# Side-chain choices in a minibinder for rat glutaredoxin-1

This site on rat glutaredoxin-1 poses a mixed chemical problem. Proline and tyrosine rings lie beside positively charged side chains and exposed backbone, so a binder has to cover nonpolar surface while compensating any polar group it takes out of water.

Target sequence: AQEFVNCKIQSGKVVVFIKPTCPYCRKTQEILSQLPFKRGLLEFVDITATNNTNAIQDYLQQLTGARTVPRVFIGKDCIGGCSDLLSMQQNGELTARLKQIGALQL

Starting minibinder, 84 residues: YRRRILNALRRLIRRYGAGELSFLVDRVRGFLNGPLTRDELRELERYRYFVLDRLFLEGYPEDFVNDVHDIFDDVIEIHRRIMA

Predicted starting complex, target first:
């Protein structure tokens, strides 16, 4: 589980851990998919695609303080879930942060 | 596992002041009363989708909805292990 999560998180990239059946995960995908990410710098990782889902969520709890998905990483920083992402979008910080790390085409 | 899951759901409902959702405790208890047939497991999976979609549309807090999702996932996983 640790290797699975740690391999996905990278500086300069946005990674979101999701479950397809979660409505807030779908909302998060809507928000981020509207942005002009450079190719390969936005990834949605379905944690139900293996039989290790619970272990992955336990590690996310250890790493970030929360085990639920969506779990949104901008670079190596966990910014939280859908509500946290939406708040950053609404106050302009999301775009500023993504430009700062070079993730958007512009 | 049954008692722990039901107590977790009760605590979640109390923490968020969501007393109108107490019927979920009874429904989940029903799904935990014994082994499910494959058709009953599919019914449980559909019920999870219905409940989560309804909670989302009615504007319940994200953390509450996601915690309820995890509870249903726990119930479903119990039955999948029995069937495996």
């Amino acid at each position: 589980a640790q290797e699975f999560v740690n391999c996905k998180i990278q500086s300069g990239k946005v990674v979101v851990f999701i479950k397809p059946t979660c409505p807030y995960c779908r909302k998060t995908q809507e928000i981020l998919s509207q942005l002009p990410f450079k190719r390969g710098l936005l990834e949605f990782v379905d944690i139900t695609a293996t039989n290790n889902t619970n272990a992955i969520q336990d590690y996310l709890q250890q790493l970030t303080g929360a085990r639920t998905v969506p779990r949104v990483f901008i670079g190596k920083d966990c910014i939280g879930g859908c509500s946290d992402l939406l708040s950053m979008q609404q106050n302009g910080e999301l775009t500023a942060r993504l430009k700062q790390i070079g993730a958007l085409q512009l | 596992y049954r008692r722990r899951i039901l107590n977790a759901l009760r605590r979640l409902i109390r923490r968020y002041g969501a007393g109108e959702l107490s019927f979920l405790v009874d429904r989940v208890r029903g799904f935990l009363n014994g082994p499910l047939t494959r058709d009953e497991l599919r019914e449980l999976e559909r019920y999870r989708y219905f409940v989560l979609d309804r909670l989302f549309l009615e504007g319940y807090p994200e953390d509450f909805v996601n915690d309820v999702h995890d509870i249903f996932d726990d119930v479903i996983e119990i039955h999948r292990r029995i069937m495996a």

The structures and binding effects here were all computed, and none was measured. Each step compared a variant with the working design, meaning the best one up to that point. Edited residues always belong to the binder.

## Step 1: H69Y

H69, on helix 4, lay against target K19, T21 and C22 and hydrogen-bonded to T21. H69Y was a predicted setback. The variant could not be placed reliably, perhaps because tyrosine was too long to reproduce histidine's hydrogen bond.

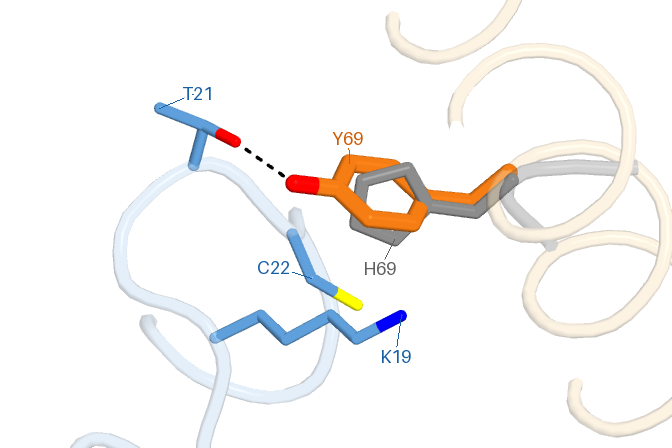
H69Y, with the old side chain gray, the new one orange, and target K19, T21 and C22 blue. Each close-up shows one of several predicted models, with close polar atoms joined by dashes; the text counts only contacts that most of the models share.

## Step 2: D67Q

D67, on helix 4, only grazed target T68. With D67Q applied, predicted binding was enhanced, and the edit was kept. Q67 grazed T68 just as lightly, so the contacts did not explain the gain.

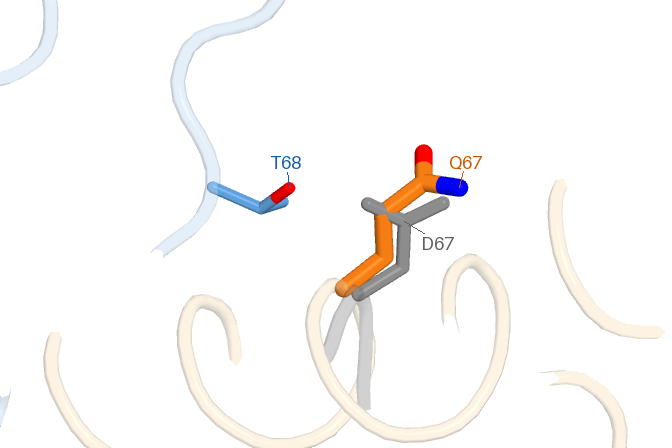
D67Q beside target T68.

## Step 3: F56M and H69D

F56, on helix 3, covered target P23 and Y24, while H69 met target K19, T21 and C22. Relative to the working design, F56M with H69D sharply lowered the computed affinity. No dependable binding mode emerged. Losing either ring could have cost packing, but their effects could not be separated.

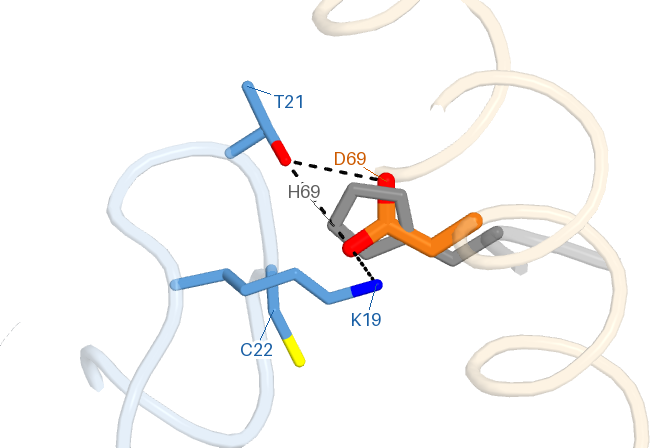
H69D beside target K19, T21 and C22.

## Step 4: N66I

N66, on helix 4, rested on target T68 and hydrogen-bonded to the backbone of target V69. The N66I change badly hurt predicted binding and left the binder's placement uncertain. Isoleucine has no polar side-chain atoms, so it probably left that backbone without a partner.

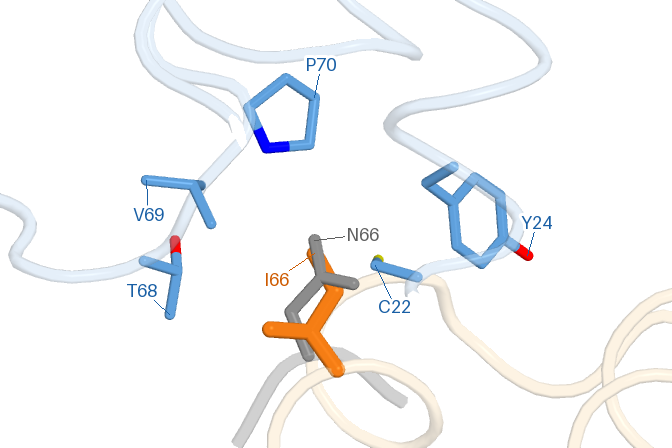
N66I among target C22, Y24, T68, V69 and P70.

## Step 5: E62L

E62, on helix 4, sat against target Y24 and C82, hydrogen-bonding to the backbone of target C82 and S83 and to the S83 side chain. Upon E62L, the complex was predicted to form far less readily, and its geometry was unresolved. A carboxylate suits the free backbone NH groups at the start of a helix, a role leucine presumably could not fill.

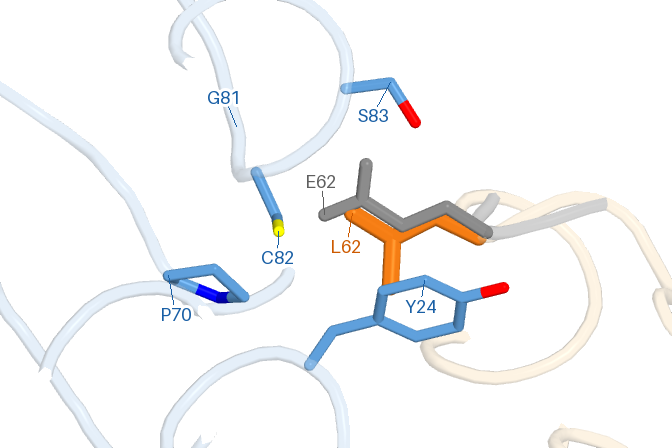
E62L laid onto the earlier design's pose, near target Y24, C82 and S83.

## Step 6: D70S

D70, on helix 4, formed salt bridges with target K19 and R67 and a hydrogen bond with target Q57. D70S was likely a major setback, and no convincing complex was modelled. Serine probably lacked both the charge and the reach for this basic patch.

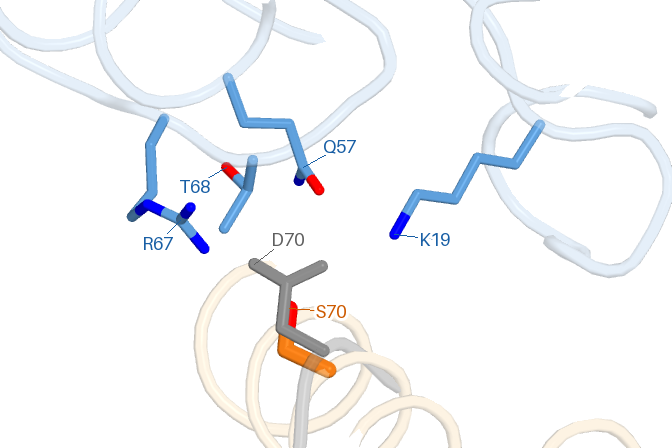
D70S among target K19, Q57, R67 and T68.

## Step 7: E62Y

This edit replaced the glutamate that met target Y24, C82 and S83 with an aromatic residue. With E62Y applied, expected binding was greatly reduced, and the binder had no clear position. As with leucine, the missing carboxylate was a plausible cause, and a hydroxyl on a bulky ring seemed no substitute.

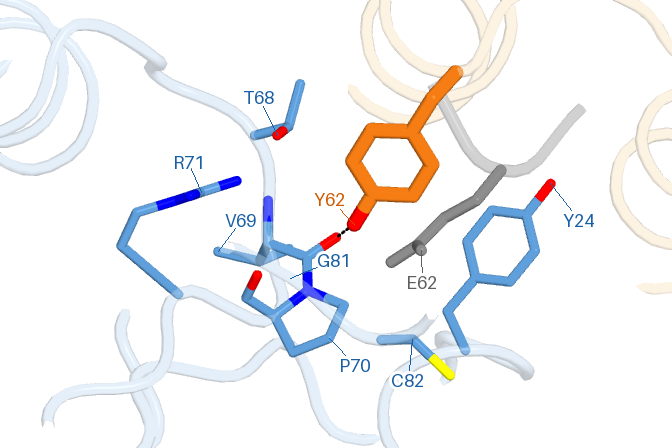
E62Y near target Y24, V69, P70 and C82.

## Step 8: R48N and E62I

R48, on helix 3, brushed target T21, while E62 bonded to target C82 and S83. Against the working design, R48N with E62I lowered modelled affinity steeply. No trustworthy arrangement resulted. That matched the other E62 replacements, although R48N may have contributed.

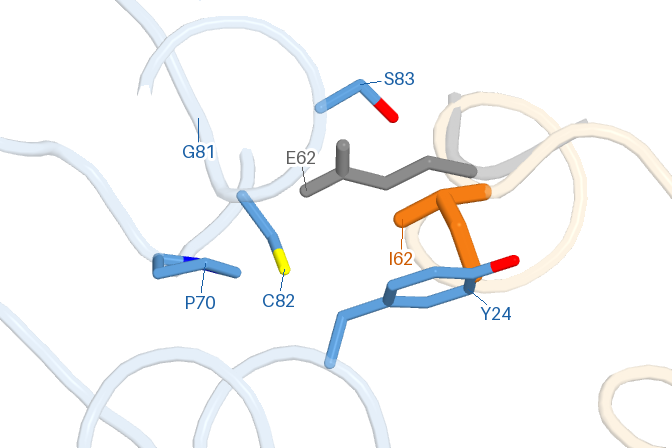
E62I laid onto the earlier design's pose, near target Y24, C82 and S83.

## Step 9: H69N

H69 combined a hydrogen bond to target T21 with packing against target K19, T21 and C22. The H69N change hurt predicted binding. N69 kept the bond but lost the packing, suggesting that the bond alone was insufficient. Binder R48 and L52 also settled against T21, with R48 close to the like charge of target K19.

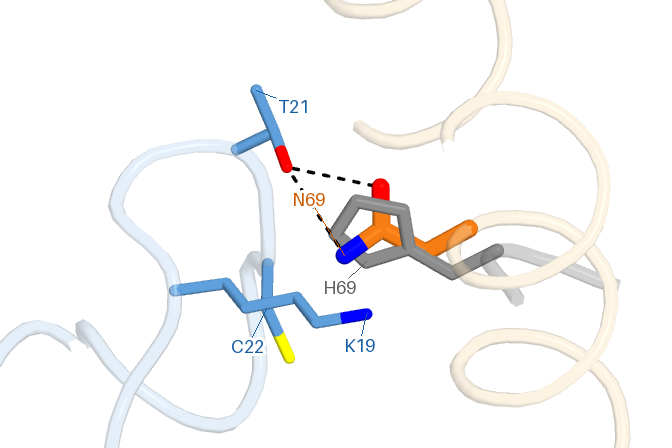
H69N beside target K19, T21 and C22.

## Step 10: Y49T and L52A

On helix 3, Y49 skimmed target T21 and R26, and L52 leaned on target P23. Upon Y49T and L52A, the complex was predicted to form far more readily, and both edits were carried forward.

T49 still skimmed T21, and A52 still met P23. Binder R48 now pressed against T21, while binder D70 lost its salt bridge to target R67. Smaller side chains may have let the helix seat better, though neither edit could be credited alone.

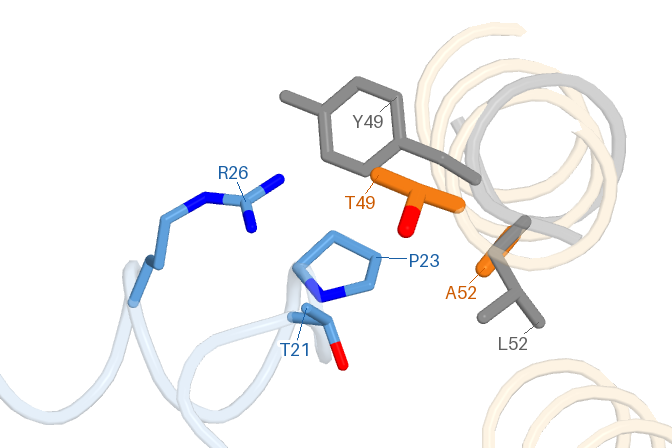
Y49T and L52A beside target T21, P23 and R26.

## Step 11: R48Q and D53F

In the new working design, R48 lay against target T21, and D53, also on helix 3, formed a salt bridge with target R26. R48Q with D53F was a large predicted setback. Q48 hardly reached T21, and F53 contacted target P23 and R26 without pairing charges. The added nonpolar contact apparently did not repay the combined losses.

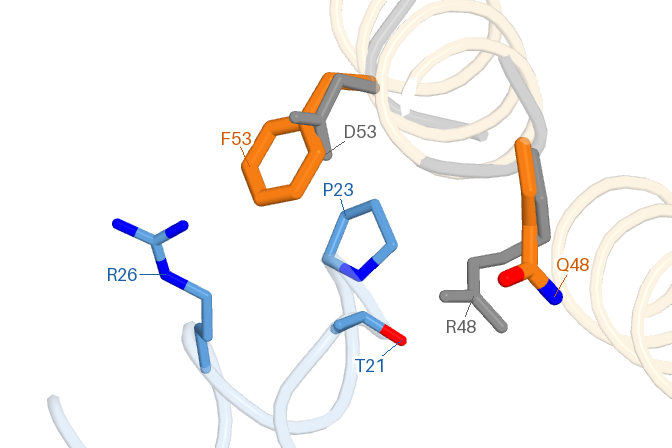
R48Q and D53F beside target T21, P23 and R26.

## Step 12: E77D and I78V

E77 and I78, on helix 4, had no lasting contact with the target. With E77D and I78V applied, computed binding was roughly maintained, and neither was adopted. D77 just reached target N54 and V78 stayed clear, as might suit conservative edits outside the main interface.

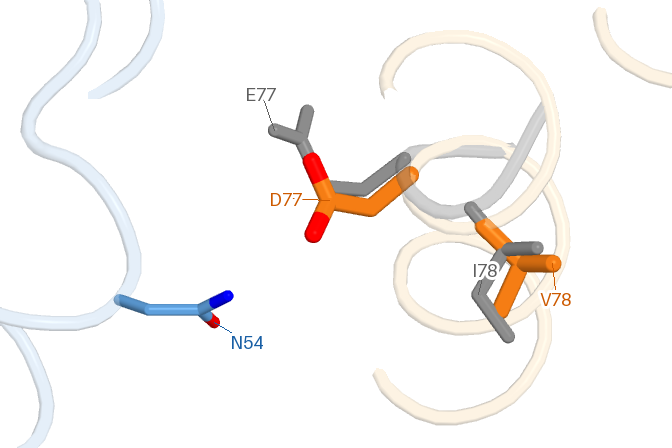
E77D and I78V with target N54.

## Step 13: I82A

I82 sat near the end of helix 4, away from the target. I82A neither raised nor lowered predicted affinity appreciably, so the working design stood. A82 was also out of contact, which probably explained the indifference.

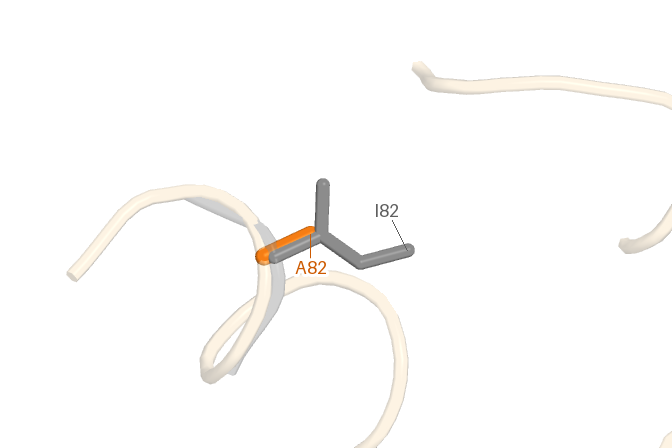
I82A, with no target residue near enough to draw.

## Step 14: E62D and D70Y

E62 engaged target Y24, C82 and S83, while D70 paired with target K19 and Q57. Together, E62D and D70Y severely hurt modelled binding and gave no well-defined complex. Aspartate may have been too short despite keeping the charge, and tyrosine could not form a salt bridge. Either could have been responsible.

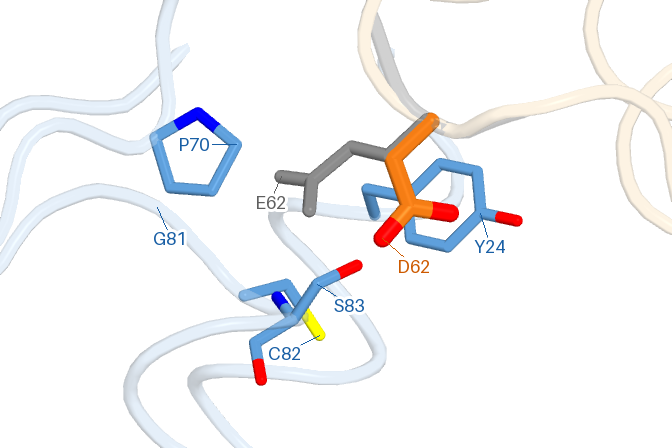
E62D laid onto the earlier design's pose, near target Y24, C82 and S83.

## Step 15: Y1S

Y1, in the N-terminal loop, made no persistent target contact. Upon Y1S, the complex was expected to form more readily, and the edit joined the working design. S1 made none either, leaving the gain unexplained by the interface.

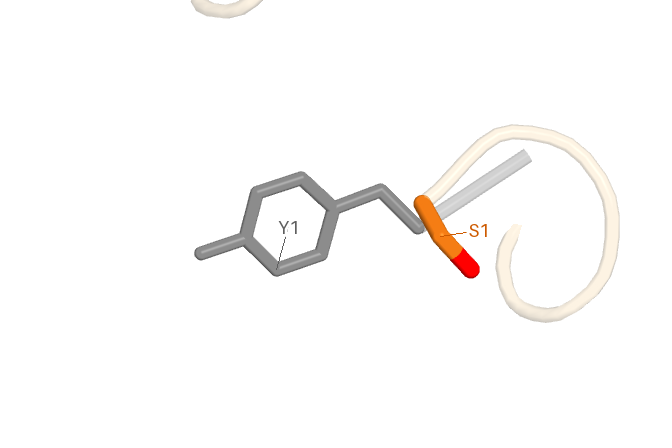
Y1S, with no target residue near enough to draw.

## Step 16: F56L

F56 now spanned target P23, Y24 and K27. F56L was likely a setback. L56 retained P23 and Y24 but lost K27, suggesting that the broader aromatic ring covered this target helix better.

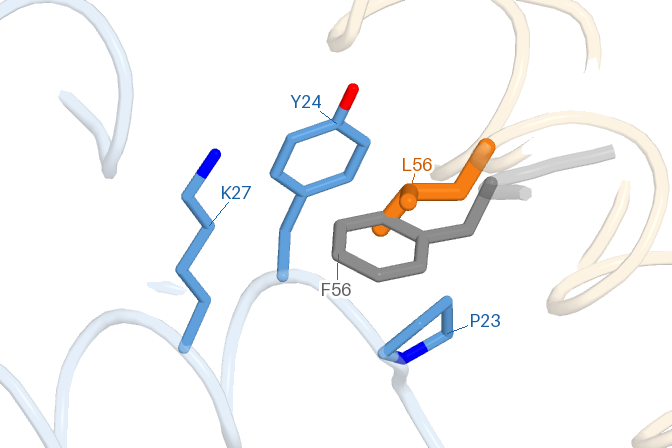
F56L beside target P23, Y24 and K27.

## Step 17: H69W

H69 nestled against target K19, T21 and C22, by now hydrogen-bonding to both the backbone and side chain of T21. With H69W applied, predicted binding was reduced. W69 touched target T21, C22 and P23 without those bonds, and binder R48 lost its packing against T21. Taken with the earlier replacements, this suggested that histidine's size and polarity both mattered.

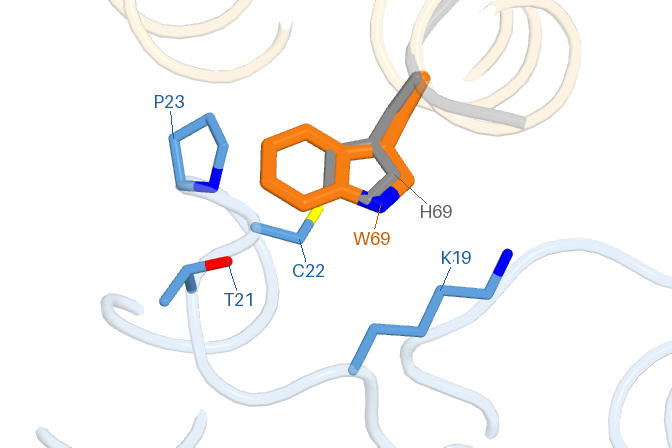
H69W among target K19, T21, C22 and P23.

## Step 18: R48S

R48 rested against target T21. Relative to the working design, R48S lowered the expected affinity. S48 made no sustained target contact, and binder H69 lost its bond to the T21 backbone. The long arginine may therefore have supported H69 as well as supplying its own contact.

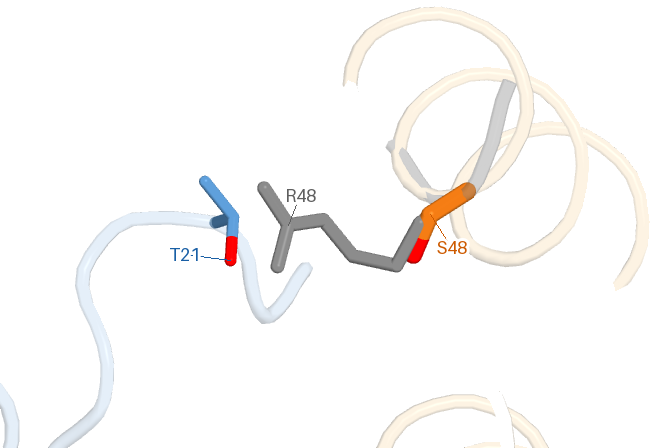
R48S beside target T21.

## The design with Y1S, Y49T, L52A and D67Q

The best design overall came from step 15. It ranked far above the start, and its interface was predicted with confidence.

Final sequence: SRRRILNALRRLIRRYGAGELSFLVDRVRGFLNGPLTRDELRELERYRTFVADRLFLEGYPEDFVNQVHDIFDDVIEIHRRIMA

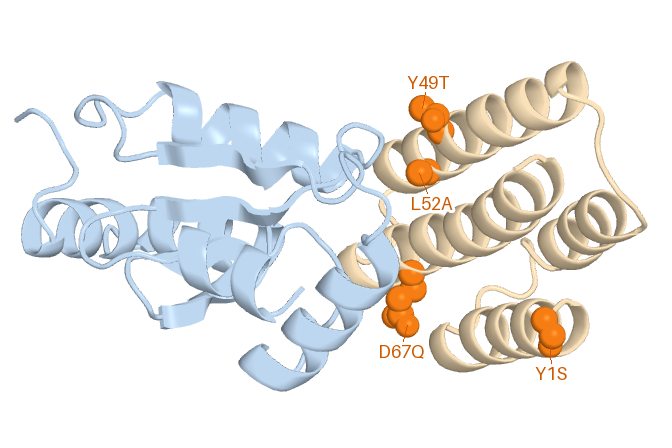
The final complex, with the target pale blue, the binder pale orange, and side chains that differ from the start as orange spheres.

## What this target wants from a binder

On helix 4, the predictions favored closely matched polar groups: glutamate at 62 for target C82 and S83, asparagine at 66 for the target V69 backbone, histidine at 69 for target T21, and aspartate at 70 for target K19 and Q57. Binder D73 also paired with K19, and binder Y60 and V65 met target Y24, but these were never varied.

On helix 3, they favored phenylalanine at 56 across target P23, Y24 and K27, and arginine at 48 against target T21. Small residues at 49 and 52 and an aspartate at 53 facing target R26 also looked preferable, though that evidence came only from paired edits.

The predictions argued against putting hydrophobic residues at 62 or 66, removing the charge at 70, shortening 48 or 56, or exchanging H69 for a larger ring or a smaller polar group.